Editing a minibinder against an Internalin G-like protein

Target, the Internalin G-like protein of Hathewaya histolytica (possibly one domain of it): MDWRYIENAKLKEFNFISKKIIDNDITVYTKMPNLEILQFPSNFYTTEQITWLVAKLPNVRGYALRPYIYFERKNGDEFASTLICGKRKPFIYHVDDKQKRRIQRCILKFNDLVDKYRNNPTIIPPT

Starting binder, 76 residues: RRNLMDAALEVLNSLAPPGVTFREPVDEEGKSDEDLRDIAFAAAEYLVQEKGDETGASDEEIYEAVSDALSKAEAQ

Folding the sequences together gives this model.
Amino acid sequence: MDWRYIENAKLKEFNFISKKIIDNDITVYTKMPNLEILQFPSNFYTTEQITWLVAKLPNVRGYALRPYIYFERKNGDEFASTLICGKRKPFIYHVDDKQKRRIQRCILKFNDLVDKYRNNPTIIPPT
Amino acid sequence: RRNLMDAALEVLNSLAPPGVTFREPVDEEGKSDEDLRDIAFAAAEYLVQEKGDETGASDEEIYEAVSDALSKAEAQ
Repeated sequence: MDWRYIENAKLKEFNFISKKIIDNDITVYTKMPNLEILQFPSNFYTTEQITWLVAKLPNVRGYALRPYIYFERKNGDEFASTLICGKRKPFIYHVDDKQKRRIQRCILKFNDLVDKYRNNPTIIPPT
Repeated sequence: RRNLMDAALEVLNSLAPPGVTFREPVDEEGKSDEDLRDIAFAAAEYLVQEKGDETGASDEEIYEAVSDALSKAEAQ
């Protein structure tokens, strides 16, 4: 998909959660003034890339534009998972206090990175 | 009334392999429609990433089935 060709400036929602995109330039979204919703799989971008997007696009909502999502499910004797956005293997299961502490560290790192990108707007976008 | 989560769970549980069941979130009444959509997509991503070989559906089919269910529920 060629971003220059499809009139991206008019889009309110850009959703590729079910599709592959070959152009991985995250800066294109900052050039879309009407964008309100950006959807992609939580491990499509890295934590660095997602936190940069959160810092640059404060009014854009998206499933993966957050530190985590908690959800309920059963798989054998496992009842709950936390999806950590930006991790290659994003699911951490709630099996013990060690994993709960791991989740907290991931959340703190995410929030610290968002603050870094907000406070240092000239940092080169992560790749 | 809160058709988004019911619609998503029906599709998710129909796609889930044996032994995997998705449930309503704790404090569902305290969550926005956007939060509920995000939870549905997290469960879809769980199927894609953790159970992909066991579902009998492609990654695209899983995400599209959940997205379609949410859109139909919103169109009421």

The site spans target strands carrying Ile69 to Lys74, Leu83, Phe91 and Tyr93, and loops carrying Ser42, Tyr63 and Arg66. The binder lays its second helix across this surface, and its Thr21 and Arg23 form backbone hydrogen bonds with target Lys74 and Glu72.

Nothing here is measured: every structure and outcome is a computed prediction. Each variant is built on and compared with the running best, initially the starting binder. Edited residues are always the binder's, and the residues they touch are the target's.

1. What follows from Tyr63 to Phe, where the binder's third helix rests against target Ile17 and Ser18? Prediction: The edit is beneficial, and this variant becomes the running best. Phe keeps the Ile17 contact and loses Ser18. A ring without a hydroxyl may better suit its nonpolar neighbour.

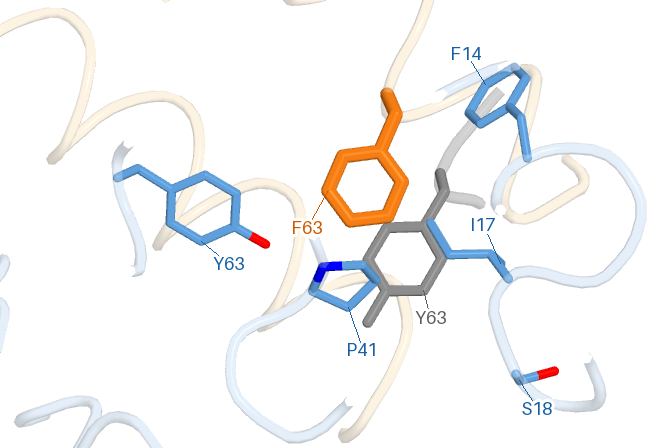
Binder Tyr63 to Phe near target Ile17 and Ser18, with the old side chain gray, the new one orange and target residues blue. Here and below, any dashes link polar atoms that lie close in one sampled model; the text counts only contacts that most of the models share.

2. How do Tyr46 to Glu, Gln49 to Ile and Phe63 to Ser fare together? Tyr46, in the second helix, touches target Phe71, Arg73, Phe91 and Tyr93; Gln49 grazes Asn43 and Phe91; Phe63 meets Ile17. Prediction: The combination is strongly deleterious, leaving no reliable placement for the binder. Losing two aromatic rings plausibly strips away nonpolar contact, though no edit is isolated.

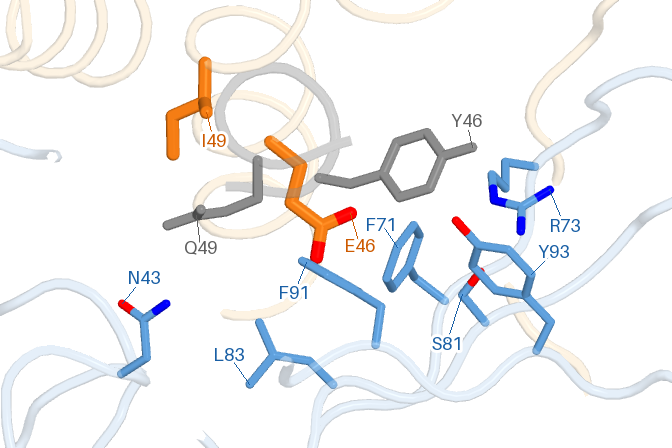
Tyr46 to Glu and Gln49 to Ile, with target Asn43, Phe71 and Phe91.

3. What about Arg2 to Lys, Glu24 to Pro and Glu64 to Arg? Arg2 and Glu64, in the first and third helices, have no lasting target contact, while loop residue Glu24 brushes Glu72. Prediction: This set is beneficial, and all three edits join Phe63 in the running best. Lys2 stays clear, Pro24 still brushes Glu72, and Arg64 grazes Met1. Binder Ala42 gains target Leu83, and binder Phe63 gains target Tyr63. Proline may stiffen the loop and remove repulsion from Glu72, but credit cannot be assigned.

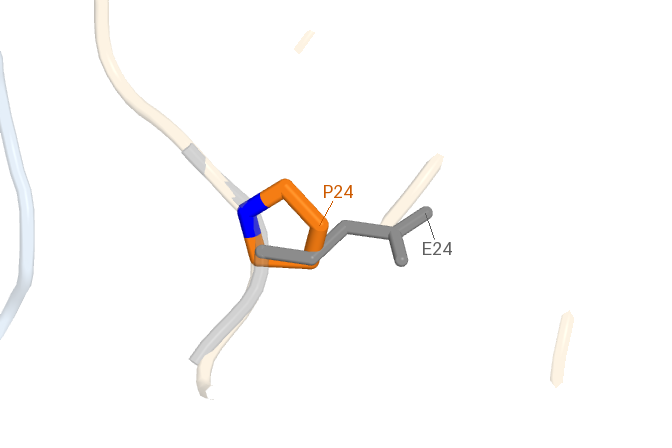
Glu24 to Pro, with no target residue near enough to draw.

4. What comes of Glu50 to Asp, Lys51 to Asp and Arg64 to Gln? In the second helix, Glu50 touches target Phe91 and hydrogen-bonds to Tyr93, while Lys51 bonds to Asn75. Arg64 grazes Met1. Prediction: Together they are strongly deleterious. None of the new residues holds a contact, perhaps for lack of reach. Binder Ile39 gains target Phe71, but binder Arg37 sits near the like-charged target Arg61.

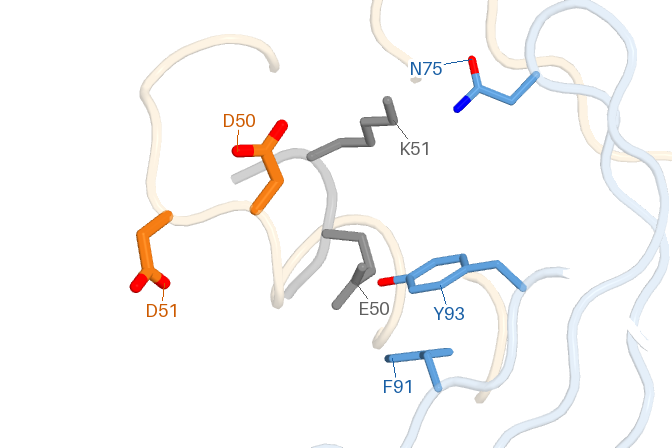
Glu50 to Asp and Lys51 to Asp, with target Asn75, Phe91 and Tyr93.

5. How does the binder respond to Phe22 to Tyr, Ala42 to Leu and Glu45 to Asp? Strand residue Phe22 lies against target Phe71 and Arg73. In the second helix, Ala42 meets Ile69, Phe71 and Leu83, while Glu45 touches Pro41 and Phe91 and hydrogen-bonds to Ser42 and Tyr63. Prediction: The effect is strongly deleterious, and the binding arrangement becomes uncertain. Leucine may overfill alanine's space, though the other edits could contribute.

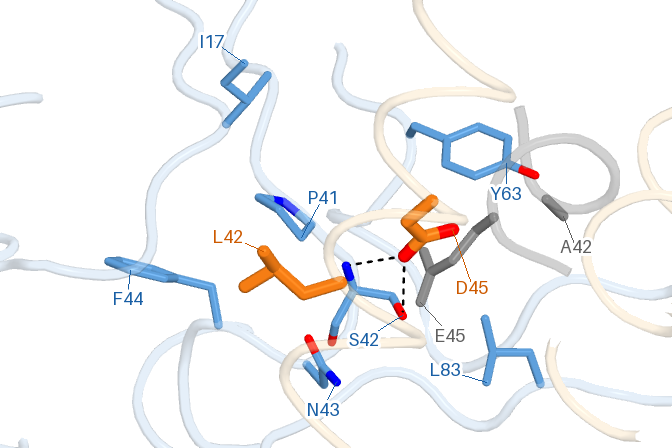
Glu45 to Asp and Ala42 to Leu, with target Ser42, Tyr63 and Leu83.

6. And Glu34 to Tyr, Gln49 to Gly and Glu60 to Ser? Glu34, early in the second helix, lies against target Arg61; Gln49 hydrogen-bonds to Asn43; Glu60, in the third helix, skims Met1 and Ile17. Prediction: The variant is strongly deleterious, with no dependable docking. Glycine could loosen the helix, and tyrosine removes a favorable charge near Arg61; either might matter.

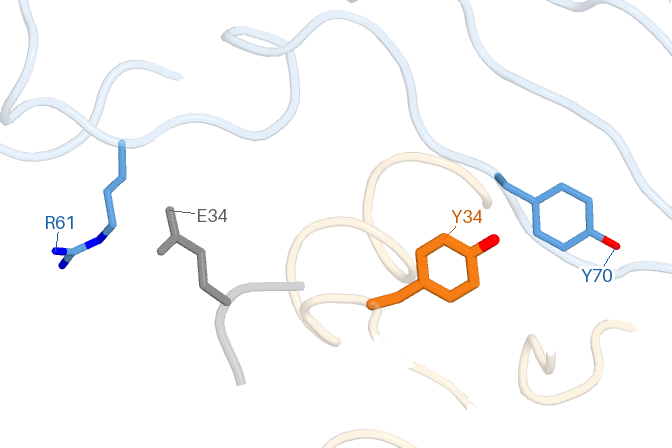
Glu34 to Tyr, with target Arg61 and Tyr70.

7. What does Val20 to Tyr do, in the loop just before the binder's strand, where valine touches target Asn75? Prediction: It is deleterious. Tyrosine meets Glu78 instead and the binder shifts. Although binder Ile39 gains target Phe71, Thr21 loses its backbone bond to Lys74, and Phe22 leaves Phe71 and Arg73. The larger side chain seems to pull the strand away.

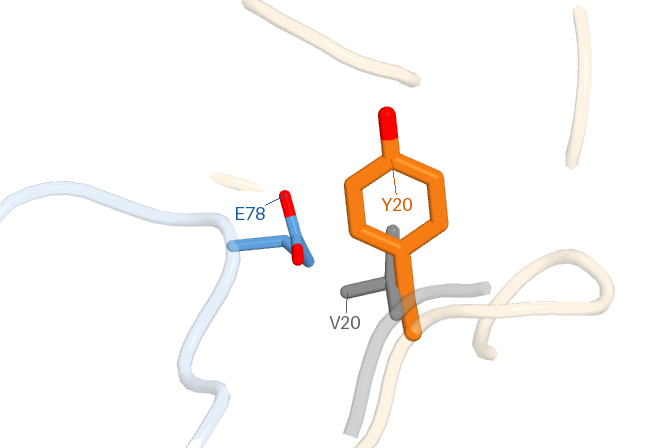
Val20 to Tyr, with target Glu78.

8. What happens with Asp38 to Gln, Phe41 to Tyr and Val48 to Tyr, all in the second helix? Asp38 forms a salt bridge with target Arg66 and, like Phe41, touches target Tyr63. Val48 has no stable partner. Prediction: A strongly deleterious result follows, with no trustworthy complex. Neutral glutamine cannot keep the salt bridge, one possible cause alongside the added bulk.

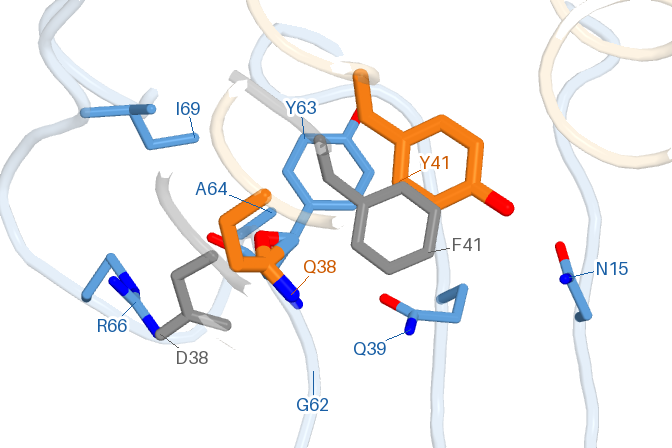
Asp38 to Gln and Phe41 to Tyr, with target Gln39, Tyr63 and Arg66.

9. How does Asp38 to His fare alone, at that contact with target Tyr63 and Arg66? Prediction: It is strongly deleterious, and the binder's position is unresolved. Histidine is bulkier and lacks the negative charge, suggesting that a small acid suits the spot beside Arg66.

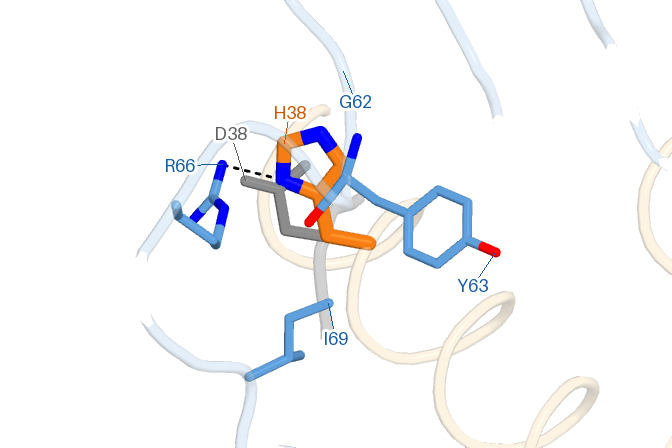
Asp38 to His, with target Tyr63 and Arg66.

10. What about Glu45 to Tyr, where glutamate touches target Pro41, Ser42 and Phe91 and hydrogen-bonds to Tyr63 and to both the backbone and side chain of Ser42? Prediction: This edit is strongly deleterious. The ring contacts a wider patch, including Leu83, and bonds to the Asn43 backbone, but the original hydrogen bonds vanish. Binder Asp35 also loses its salt bridge with target Arg66. Extra surface apparently cannot replace a well-placed carboxylate.

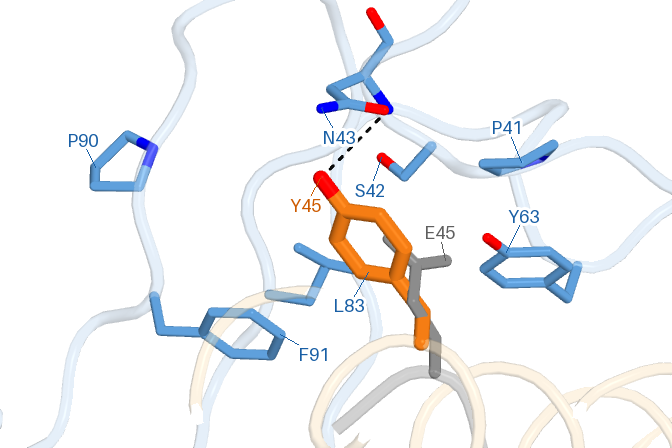
Glu45 to Tyr, with target Ser42, Asn43, Tyr63 and Phe91.

11. How does Glu45 to Asp fare at the same position, between target Pro41, Ser42, Tyr63 and Phe91? Prediction: The change is deleterious, though less so than tyrosine. Aspartate keeps the hydrogen bonds but loses Pro41 and Phe91, and binder Ala42 loses target Leu83. Glutamate's extra carbon probably lets it bond and fill space at once. This milder loss suggests that the other edits in variant 5 added harm.

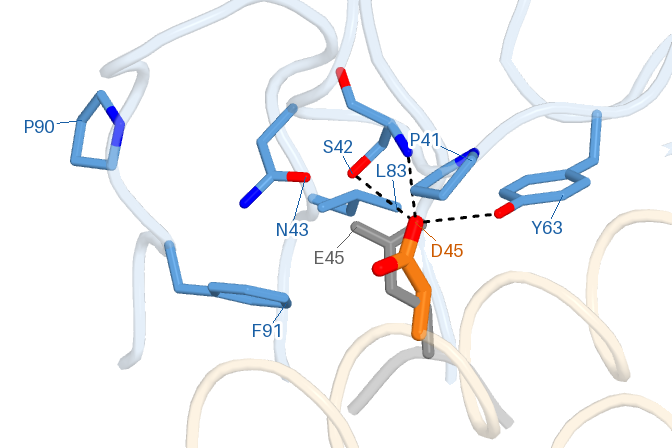
Glu45 to Asp, with target Pro41, Ser42, Tyr63 and Phe91.

12. What results from Val20 to Leu, Asp38 to Phe and Ala42 to Glu? Val20 touches target Asn75, Asp38 meets Tyr63 and Arg66, and Ala42 faces Ile69, Phe71 and Leu83. Prediction: The trio is strongly deleterious, and the binder moves. Leu20 has no lasting contact, Phe38 meets Gln39, Arg61 and Gly62, and Glu42 takes up a salt bridge with Arg66. Binder Thr21 and Phe22 lose their target partners, so the new charge pairing may come at the strand's expense.

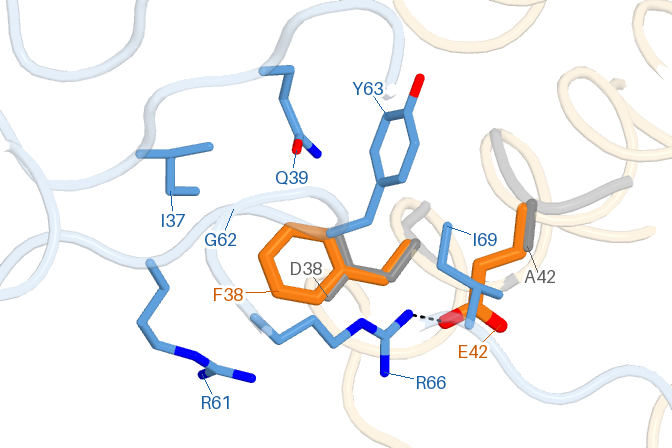
Asp38 to Phe and Ala42 to Glu, with target Arg61, Arg66 and Ile69.

13. What does Ala42 to Asp do alone, opposite target Ile69, Phe71 and Leu83? Prediction: It proves strongly deleterious, with no convincing bound arrangement. Burying a charge among nonpolar residues is costly, and since the Leu and Glu variants also fare poorly, space may be tight too.

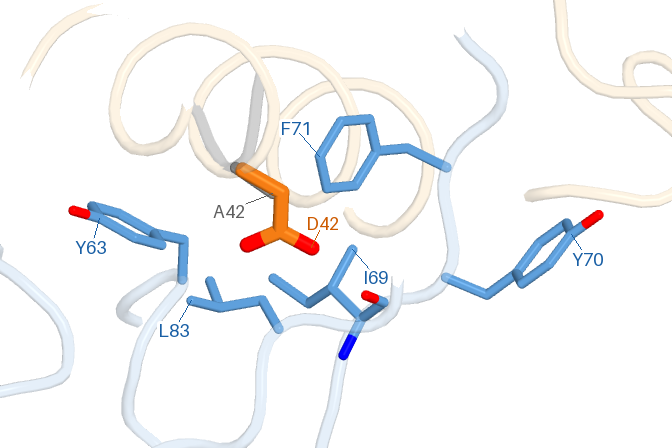
Ala42 to Asp, with target Ile69, Phe71 and Leu83.

14. And Glu45 to Tyr with Phe63 to Val and Glu74 to Gln? Glu45 hydrogen-bonds to target Ser42 and Tyr63, Phe63 touches target Tyr63, and Glu74, in the third helix, has no regular contact. Prediction: The outcome is strongly deleterious. Tyr45 turns toward Ile17, Gln39 and Phe40 and bonds to the Phe16 backbone; Val63 meets Ile17; Gln74 stays free. The bridge from binder Asp35 to target Arg66 breaks again. Variant 10 suggests that Tyr45 could account for the loss.

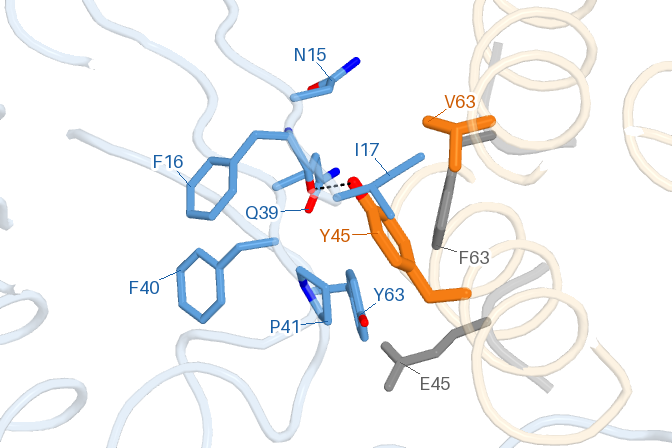
Glu45 to Tyr and Phe63 to Val, with target Phe16, Ile17 and Tyr63.

15. What follows from Phe22 to Arg, where the strand's ring rests on target Phe71 and Arg73? Prediction: The edit is strongly deleterious, leaving the binder's placement in doubt. Arginine gives up the aromatic contact and may repel Arg73.

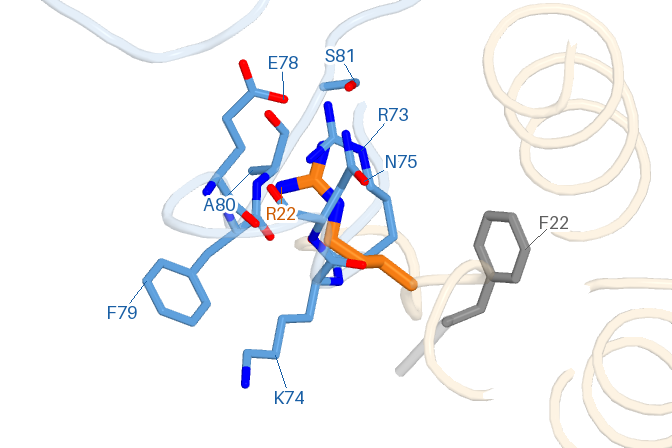
Phe22 to Arg, with target Arg73 and Lys74.

16. How do Asp35 to Asn, Asp38 to Ile and Glu50 to Pro fare in the second helix? Both aspartates form salt bridges with target Arg66, Asp38 also touches Tyr63, and Glu50 meets Phe91 and Tyr93. Prediction: They are strongly deleterious as a group, yielding no credible complex. Both charges facing Arg66 disappear, and proline may distort the helix; these effects cannot be separated.

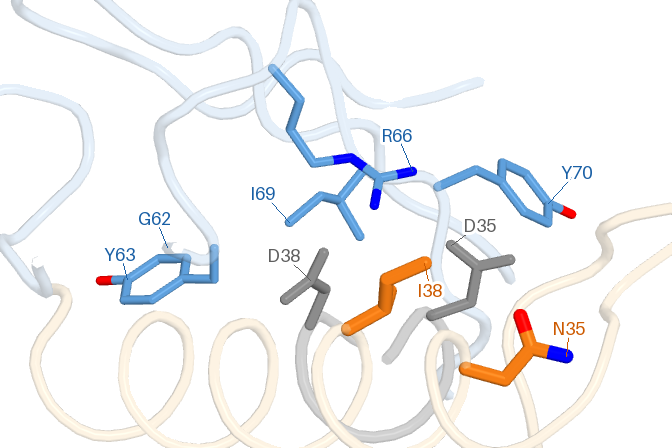
Asp38 to Ile and Asp35 to Asn, with target Tyr63 and Arg66.

17. What does Phe22 to Lys do, beside target Phe71 and Arg73? Prediction: It is strongly deleterious, and no binding arrangement is assured. As with arginine, a flexible positive chain seems a poor substitute for a nonpolar ring here.

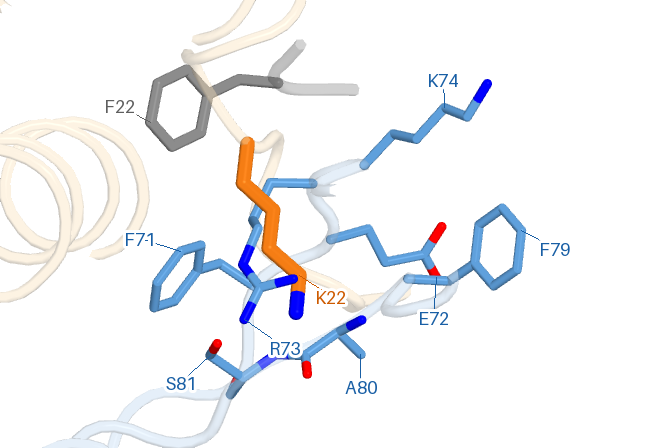
Phe22 to Lys, with target Phe71, Arg73 and Lys74.

The overall best is variant 3, carrying Arg2 to Lys, Glu24 to Pro, Tyr63 to Phe and Glu64 to Arg. It is predicted to be much better than the start, with a confidently modelled interface.

Final sequence: RKNLMDAALEVLNSLAPPGVTFRPPVDEEGKSDEDLRDIAFAAAEYLVQEKGDETGASDEEIFRAVSDALSKAEAQ

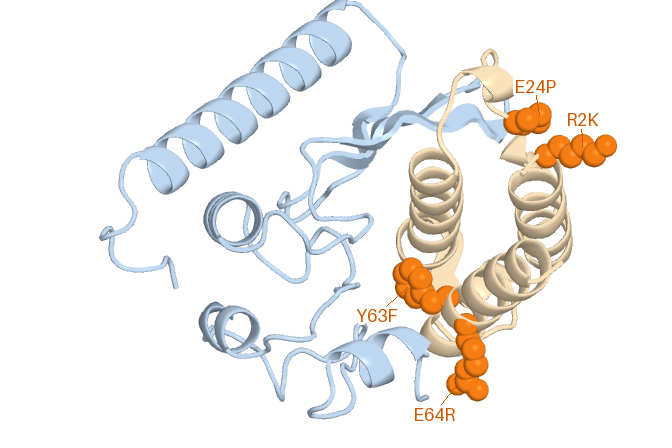
The final complex, with the target pale blue, the binder pale orange and the changed side chains as orange spheres.

What does this target want? The predictions favor a binder strand paired with target Glu72 and Lys74, with compact Val20 before it and Phe22 against target Phe71 and Arg73. Along the second helix, they favor a small acid at 38 facing target Arg66, small nonpolar Ala42, and Glu45 reaching target Ser42 and Tyr63. Binder Asp35, Phe41, Tyr46, Glu50 and Lys51 also carry the interface, though they are edited only in combinations. At binder position 63, Phe is preferred to Tyr. The predictions disfavor a bulky ring at 20 or 45, positive charge at 22, loss of the acid at 38, an acid at 42, and shortening Glu45.